User: How can a binder grip a site that mixes positively charged side chains with greasy helical surfaces? The target is a DUF218 domain-containing protein from Bacillales.

Target sequence: MKKWTMRVTILLLCIGGVTYIWLGQEMRRGAQPVANGTATYMIVLGAKVKPDGVPSLSLKNRLEESIEYLTKYPHVKVIVSGGQGSDEDRTEASVMLDYLVKRGIPAERILLEDQSTSTYENLLFSRELLPEGTKHITIVSNDFHLQRAKYLAKSLGFEVDVVAAKTPKSVETKLRIRERAALLKTYIFGY

Starting 65-residue minibinder: SEQEEVLREFRRSIRRLDRSLDDDDDGDDDDDDVIRQIFKVALYLHFLLTGDVENAIETIERIFS

Predicted starting complex, target first:
């Protein structure tokens, strides 16, 4: 009995290790292709907001990369996408809108998607805000998250390039472990 | 049976993890619970696949208490 249990345990650890490494490799593919201003619409995926409309460091990094990109490519319009989580006092989209406007991005360049509660919904609901026939989009998120976001966007019919924001070191390991589970779920179930 | 009870707890742990992953709020602070849920699911699966279902629930509850 212990020998059988040890054999199965070793096999499961090997499968788990290979799967863990494979998902890490998949997540690294998320940083490509790098956006070059070709898409006229950019979707910034929301992240946690703290009380009083304070963006988390992850969300702040996404917003800062977005500001740099929008300044470089004046023709690009942006959808800020994110609803209200159970532990949030306002929608993520509203915090993102305020942040961009305060930093000088004209409000007419910004579209608001504030009903979503998942990455899939971020993309699905943002599609309703795009001009009919829009196929090419830019997605902004933290680097670890982009492979899952791209996969979901492609499943909705989009051609995708990316702007990668740096993931805060304090949470990077936790977020990368969580994202592996989420990516595997998305590959199996499609949402 | 003990196997049926472990399978029921495994399914419950998967549903909890699924809900936690669906709450796609990439917060800076509270993902420790998701990591614990991942390990819990993995341990239930291990006990089911090895056939070591006796005391599996008690062992897992002790580890994560």
């Amino acid at each position: 009995m212990k020998k059988w249990t040890m054999r199965v345990t070793i096999l499961l650890l090997c499968i788990g290790g290979v799967t863990y490494i494979w998902l890490g490799q998949e997540m690294r593919r998320g940083a490509q292709p790098v956006a070059n201003g070709t898409a006229t619409y950019m979707i910034v995926l929301g992240a946690k907001v703290k009380p009083d409309g304070v963006p988390s460091l992850s969300l702040k990094n996404r917003l800062e990369e977005s500001i740099e990109y929008l300044t470089k490519y004046p023709h690009v319009k942006v959808i800020v996408s994110g609803g209200q989580g159970s532990d949030e006092d306002r929608t993520e989209a509203s915090v993102m809108l305020d942040y961009l406007v305060k930093r000088g991005i004209p409000a007419e360049r910004i579209l608001l998607e504030d009903q979503s509660t998942s990455t899939y919904e971020n993309l699905l609901f943002s599609r309703e805000l795009l001009p009919e026939g829009t196929k090419h989009i830019t997605i902004v998120s933290n680097d670890f998250h982009l492979q899952r976001a791209k996969y979901l966007a492609k499943s909705l019919g989009f051609e995708v390039d990316v702007v990668a924001a740096k993931t805060p070191k304090s949470v990077e390991t936790k977020l990368r472990i969580r994202e592996r589970a989420a990516l595997l779920k998305t590959y199996i179930f499609g949402y | 049976s003990e196997q049926e009870e472990v399978l029921r707890e495994f399914r419950r742990s998967i549903r909890r993890l699924d809900r936690s992953l669906d709450d796609d709020d990439d917060g800076d602070d509270d993902d420790d619970d998701v990591i614990r849920q991942i390990f819990k699911v993995a341990l239930y699966l291990h006990f089911l696949l090895t056939g070591d279902v006796e005391n599996a629930i008690e062992t897992i509850e002790r580890i994560f208490s």

Expert: Lysine and arginine offer both charged tips for pairing and hydrocarbon stems for packing. All structures and outcomes here are computed predictions, with no binding measured.

User: Binder Asp18 and Asp31 form salt bridges with target Lys185 and Arg178, respectively. Tighter or looser binding after p.Asp18Leu/p.Asp31Leu?

Expert: Tighter, as predicted, making this variant the incumbent, the design subsequent replacements build on. Leu18 rests against target Lys185 and Phe189, and Leu31 against target Lys174, Leu175 and Arg178. Burying hydrocarbon may outweigh the lost charge pairs.

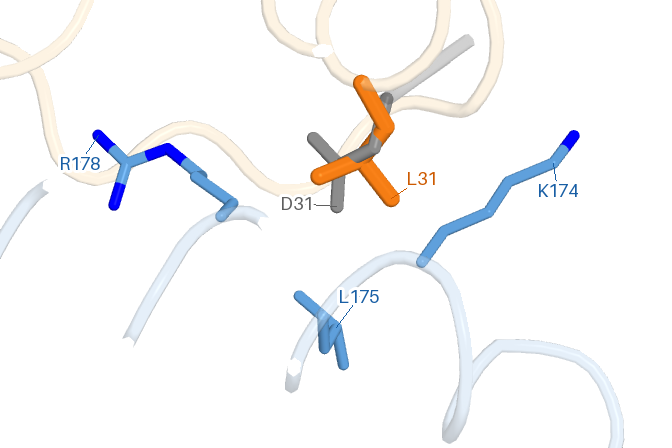
Replacement p.Asp31Leu (old side chain gray, new orange) beside target Lys174, Leu175 and Arg178 (blue). These views use one predicted model apiece and draw its polar contacts as dashes; the text follows the consensus of the predictions, so the two can differ.

User: Binder Leu21 nestles among target Arg178, Ala181, Ala182 and Lys185; Gly27 grazes target Lys48; Val34 meets target Arg178. Tell me if p.Leu21Trp/p.Gly27Phe/p.Val34Gln compromises binding.

Expert: Yes, predicted binding is severely compromised. No reliable pose emerges, though tryptophan may overcrowd leucine's niche.

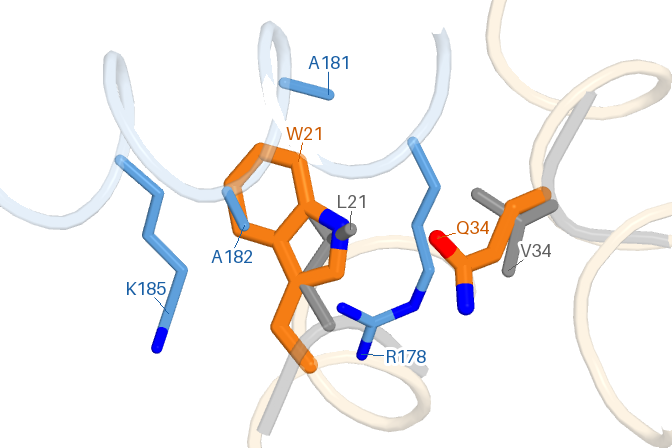
Replacements p.Leu21Trp/p.Val34Gln, overlaid on the incumbent's pose, near target Arg178 and Ala181.

User: Binder Ile38 shares target Ala181 with binder Leu21. What happens to binding in the p.Leu21Pro/p.Ile38Thr variant?

Expert: It likely drops sharply, and the binder's placement becomes uncertain. Proline may distort the first helix, while threonine offers less hydrocarbon.

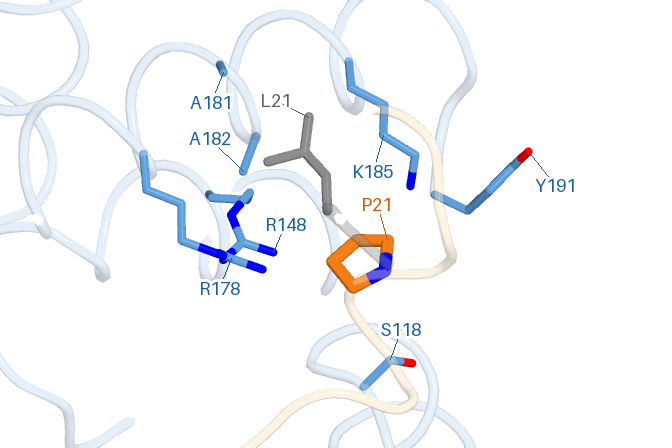
Replacement p.Leu21Pro, overlaid on the incumbent's pose, near target Arg178, Ala181 and Ala182.

User: Binder Asp25 lies near target Asp87; binder Arg16 and Asp30 lack steady contacts. Evaluate p.Arg16Glu/p.Asp25Ser/p.Asp30Glu against the incumbent.

Expert: It probably outperforms the incumbent, and takes its place. Ser25 may relieve repulsion, but Glu30 now approaches the same target aspartate, so the contacts explain this only partly.

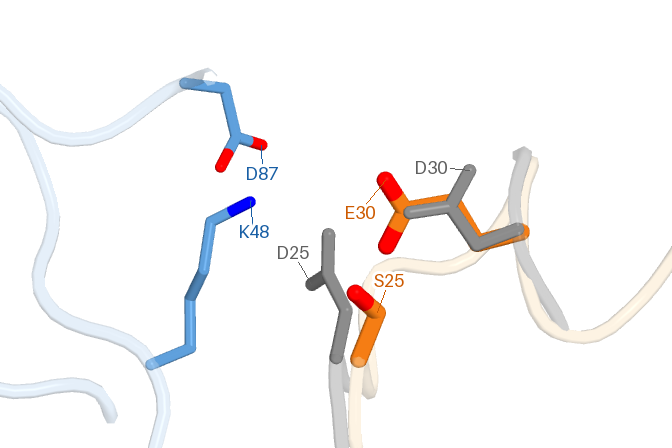
Replacements p.Asp25Ser/p.Asp30Glu near target Lys48 and Asp87.

User: Binder His46 hydrogen-bonds to target Thr9 and touches target Leu12; Glu2 has no steady partner. Following p.Glu2Ala/p.His46Trp, how does binding compare?

Expert: It is predicted to be comparable, so the incumbent stays. Trp46 keeps both partners and adds target Thr5, suggesting room for a larger ring.

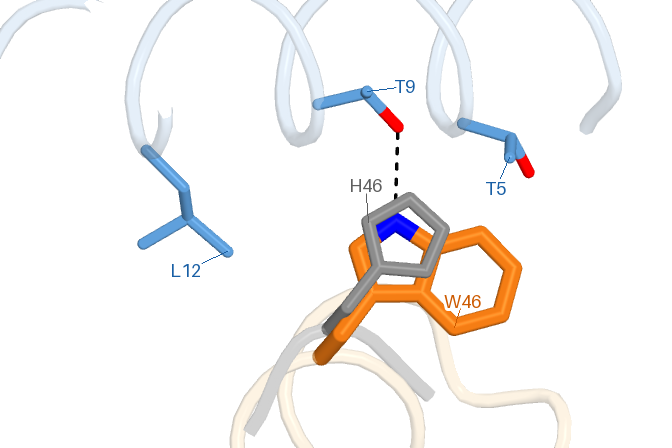
Replacement p.His46Trp beside target Thr5, Thr9 and Leu12.

User: Binder Leu31 covers target Lys174, Leu175 and Arg178; Ile38 touches target Ala181. Does p.Leu31Asp/p.Ile38Leu weaken or strengthen binding?

Expert: It weakens predicted binding. The pose shifts and Asp31 disengages while Leu38 keeps its partner, suggesting lost packing at position 31 is the cost.

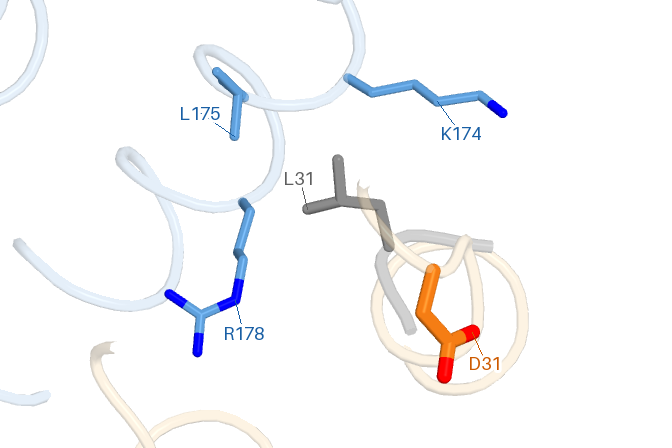
Replacement p.Leu31Asp near target Lys174, Leu175 and Arg178.

User: Binder Leu31 occupies that same patch, and His46 bonds to target Thr9. Tighter or looser after p.Leu31Lys/p.His46Phe?

Expert: Looser, in the model. Lys31 finds no steady partner, perhaps repelled by nearby positive charges. Phe46 lies against target Thr5, Val8 and Leu12 but cannot keep the hydrogen bond.

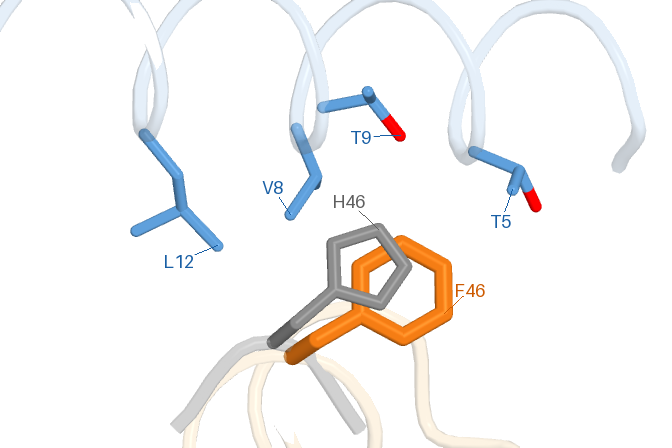
Replacement p.His46Phe beside target Thr5, Val8, Thr9 and Leu12.

User: Binder Asp24 hydrogen-bonds to target Thr119 and pairs with target Arg148 and Arg178; Asp52 lacks steady contacts. Tell me if p.Asp24His/p.Asp52Gln compromises binding.

Expert: No, predicted binding is intact, and the incumbent stays. His24 keeps a bond to target Thr119's backbone and touches target Ser118, perhaps offsetting the lost salt bridges. Gln52 skims target Thr5.

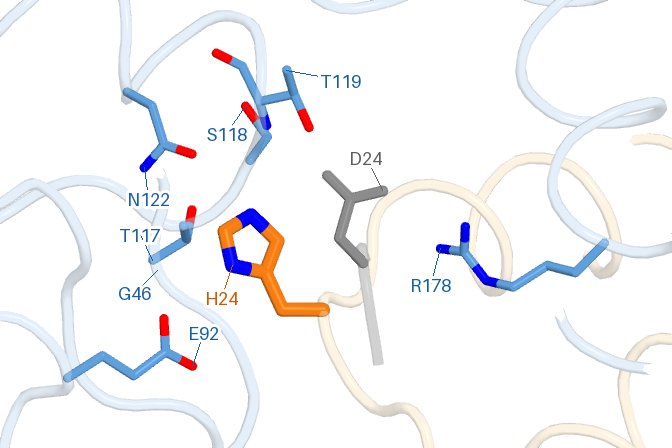
Replacement p.Asp24His near target Ser118, Thr119 and Arg178.

User: Binder Asp22 pairs with target Lys185, Asp26 brushes target Ser58 and Leu175 among others, and Asp52 is unengaged. What happens with p.Asp22Ser/p.Asp26Glu/p.Asp52Met?

Expert: Binding likely stays put, so nothing carries forward. Ser22 hydrogen-bonds to target Lys185, and Glu26 reaches target Ser58, Arg62 and Leu175. Lost bonds to target Arg178 may cancel the gains.

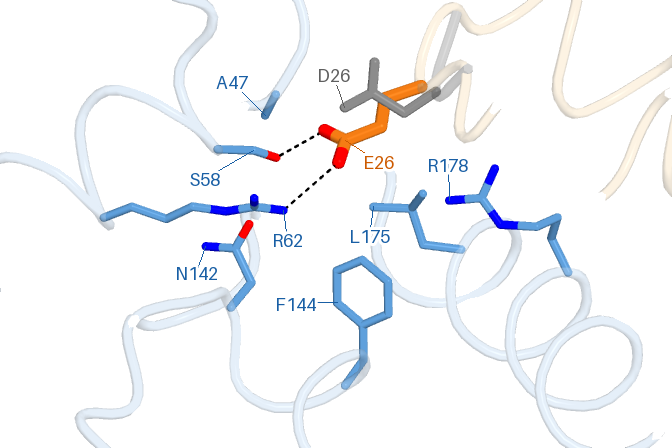
Replacement p.Asp26Glu beside target Ser58, Arg62 and Leu175.

User: Binder Leu21 fills its niche, Asp24 bridges two target arginines, and Leu49 touches target Leu12. Evaluate p.Leu21Lys/p.Asp24Glu/p.Leu49Tyr against the incumbent.

Expert: It probably underperforms by a wide margin, with no dependable pose. Burying lysine's charge is one possible cause, though no replacement is isolated.

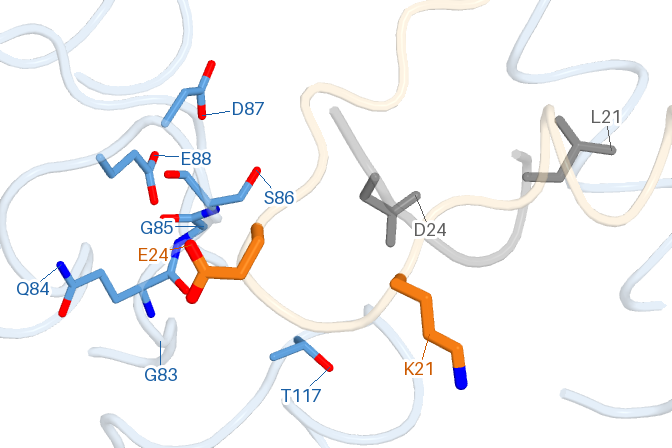
Replacements p.Leu21Lys/p.Asp24Glu, overlaid on the incumbent's pose, with target Asp87, Glu88 and Thr117.

User: In the binder's loop, Asp23's backbone bonds to target Arg178, while Asp26 makes only glancing contacts. Following p.Asp23Asn/p.Asp26Leu, how does binding compare?

Expert: This variant is predicted to bind better and becomes the incumbent. Asn23 keeps the backbone bond and Leu26 leans on target Arg178. Added packing and less crowded negative charge may both help.

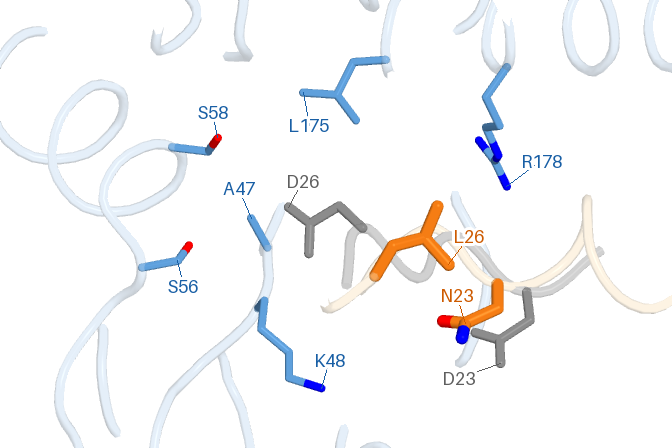
Replacements p.Asp23Asn/p.Asp26Leu near target Ser58, Leu175 and Arg178.

User: Binder Ser25 and His46 hydrogen-bond to target Glu92 and Thr9, respectively; Leu31 covers its patch. Does p.Ser25Thr/p.Leu31Pro/p.His46Glu weaken or strengthen binding?

Expert: It weakens modelled binding. Glu46 retains its contacts, but Thr25 loses its bond and Pro31 its packing. Proline may also unsettle the second helix.

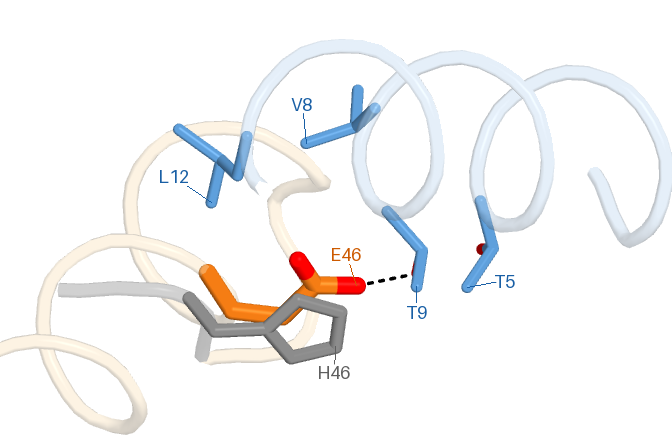
Replacement p.His46Glu beside target Thr9 and Leu12.

User: Binder Asp22 pairs with target Lys185; binder Leu31 and Val34 flank target Arg178. What happens with p.Asp22Gln/p.Leu31Val/p.Val34Trp?

Expert: Binding likely falls steeply. Without a trustworthy pose, the lost charge pair and a poor fit around the arginine remain guesses.

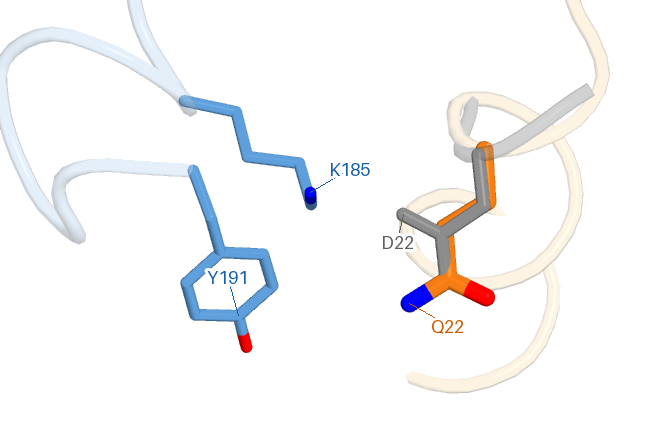
Replacement p.Asp22Gln with target Lys185 and Tyr191.

User: Binder Ser20 grazes target Arg178, Val34 rests against it, and His46 bonds to target Thr9. Evaluate p.Ser20Gln/p.Val34Gln/p.His46Ser against the incumbent.

Expert: It probably underperforms badly, and cannot be placed reliably. Every variant replacing Val34 fares this way, hinting that a small nonpolar residue suits it, although other replacements always come along.

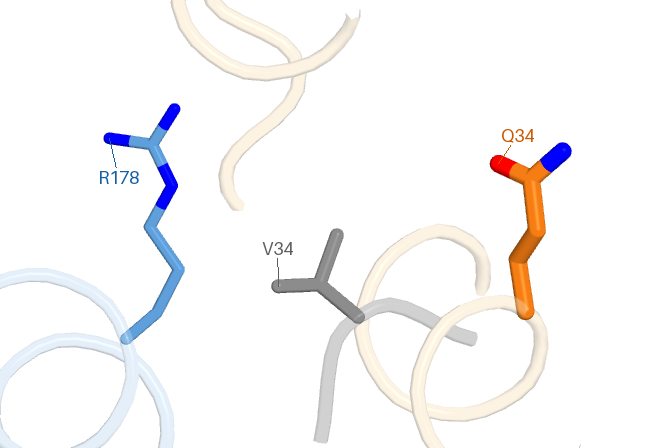
Replacement p.Val34Gln, overlaid on the incumbent's pose, beside target Arg178.

User: Binder Leu26 and Leu31 touch target Arg178, while Thr50 contacts target Trp4, Thr5 and Val8. Following p.Leu26Arg/p.Leu31Ile/p.Thr50Ser, how does binding compare?

Expert: It is expected to be worse. Ser50 keeps its packing, but Arg26 brings positive charge beside target Arg178, which Ile31 no longer reaches. Repulsion and poorer coverage plausibly contribute.

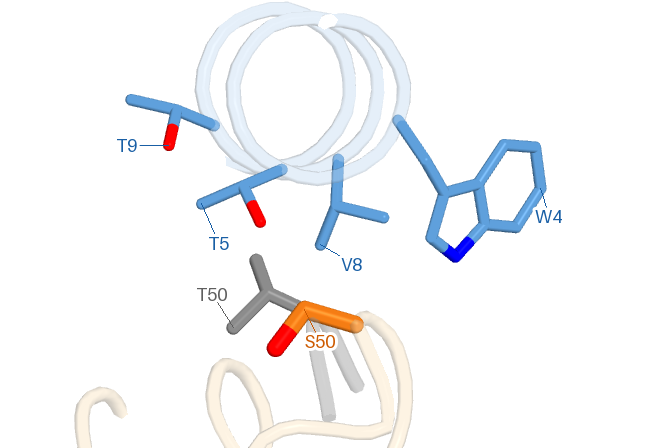
Replacement p.Thr50Ser near target Trp4, Thr5 and Val8.

User: Binder Leu18 lies against target Lys185 and Phe189, and binder Asp22 pairs with that lysine. Does p.Leu18Lys/p.Asp22Val weaken or strengthen binding?

Expert: It greatly weakens predicted binding, leaving no credible pose. Adding positive charge while removing negative charge may repel target Lys185.

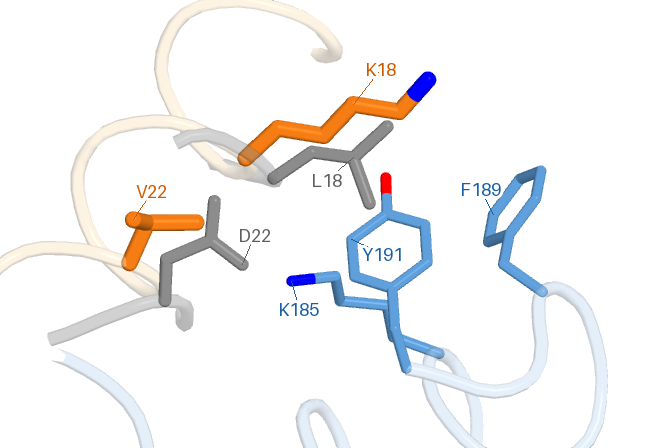
Replacements p.Leu18Lys/p.Asp22Val, overlaid on the incumbent's pose, near target Lys185 and Phe189.

User: Binder Leu26 touches target Arg178, and Ile35 meets target Lys174 and Ile177. Tighter or looser after p.Leu26Trp/p.Ile35Tyr?

Expert: Looser, by prediction. Trp26 adds target Phe144, His145 and Leu175, and Tyr35 keeps its partners, but binder Ile38 leaves target Ala181. Bulk may disturb the fit; the contacts give no clear explanation.

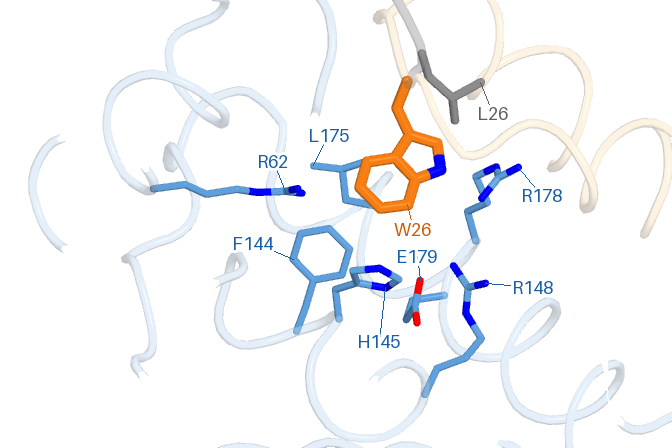
Replacement p.Leu26Trp among target Phe144, His145, Leu175 and Arg178.

User: Which design leads overall, and what does this target want?

Expert: The leader, predicted to bind far better than the start, carries p.Arg16Glu/p.Asp18Leu/p.Asp23Asn/p.Asp25Ser/p.Asp26Leu/p.Asp30Glu/p.Asp31Leu.

Its sequence: SEQEEVLREFRRSIRELLRSLDNDSLGDDELDDVIRQIFKVALYLHFLLTGDVENAIETIERIFS

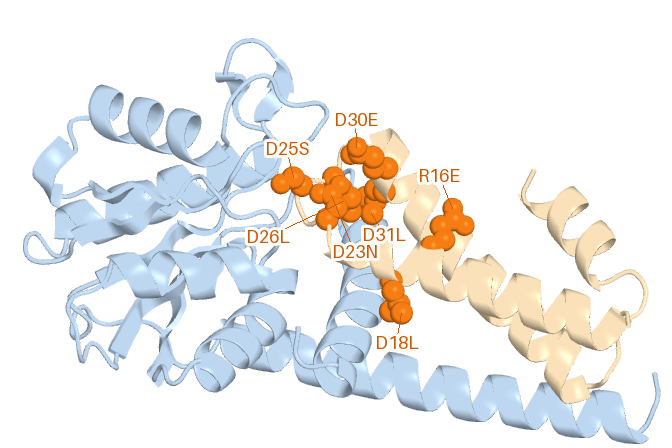
The final complex, target pale blue and binder pale orange, with side chains differing from the start as orange spheres.

The predictions favor moderately sized nonpolar side chains around the target's basic residues. Binder Leu21, Leu26, Leu31 and Val34 surround target Arg178, Leu18 covers target Lys185 and Phe189, and binder Ile35 and Ile38 extend the packing along that helix.

They also favor selective charge pairing over a densely acidic surface: binder Asp22, Glu30 and Asp32 meet target Lys185, Lys48 and Lys174, respectively, while neutral Asn23 and Ser25 supply hydrogen bonds. Binder position 24 accepts aspartate or histidine, both bonding to target Thr119. Binder His46, Leu49 and Thr50 hold the target's N-terminal helix, with tryptophan tolerated at 46.

Because replacements come in groups, individual roles remain inferences. Still, the predictions argue against positive charge at binder positions 18, 21, 26 and 31, proline in the contacting helices, tryptophan at 21, 26 or 34, and glutamine at 34.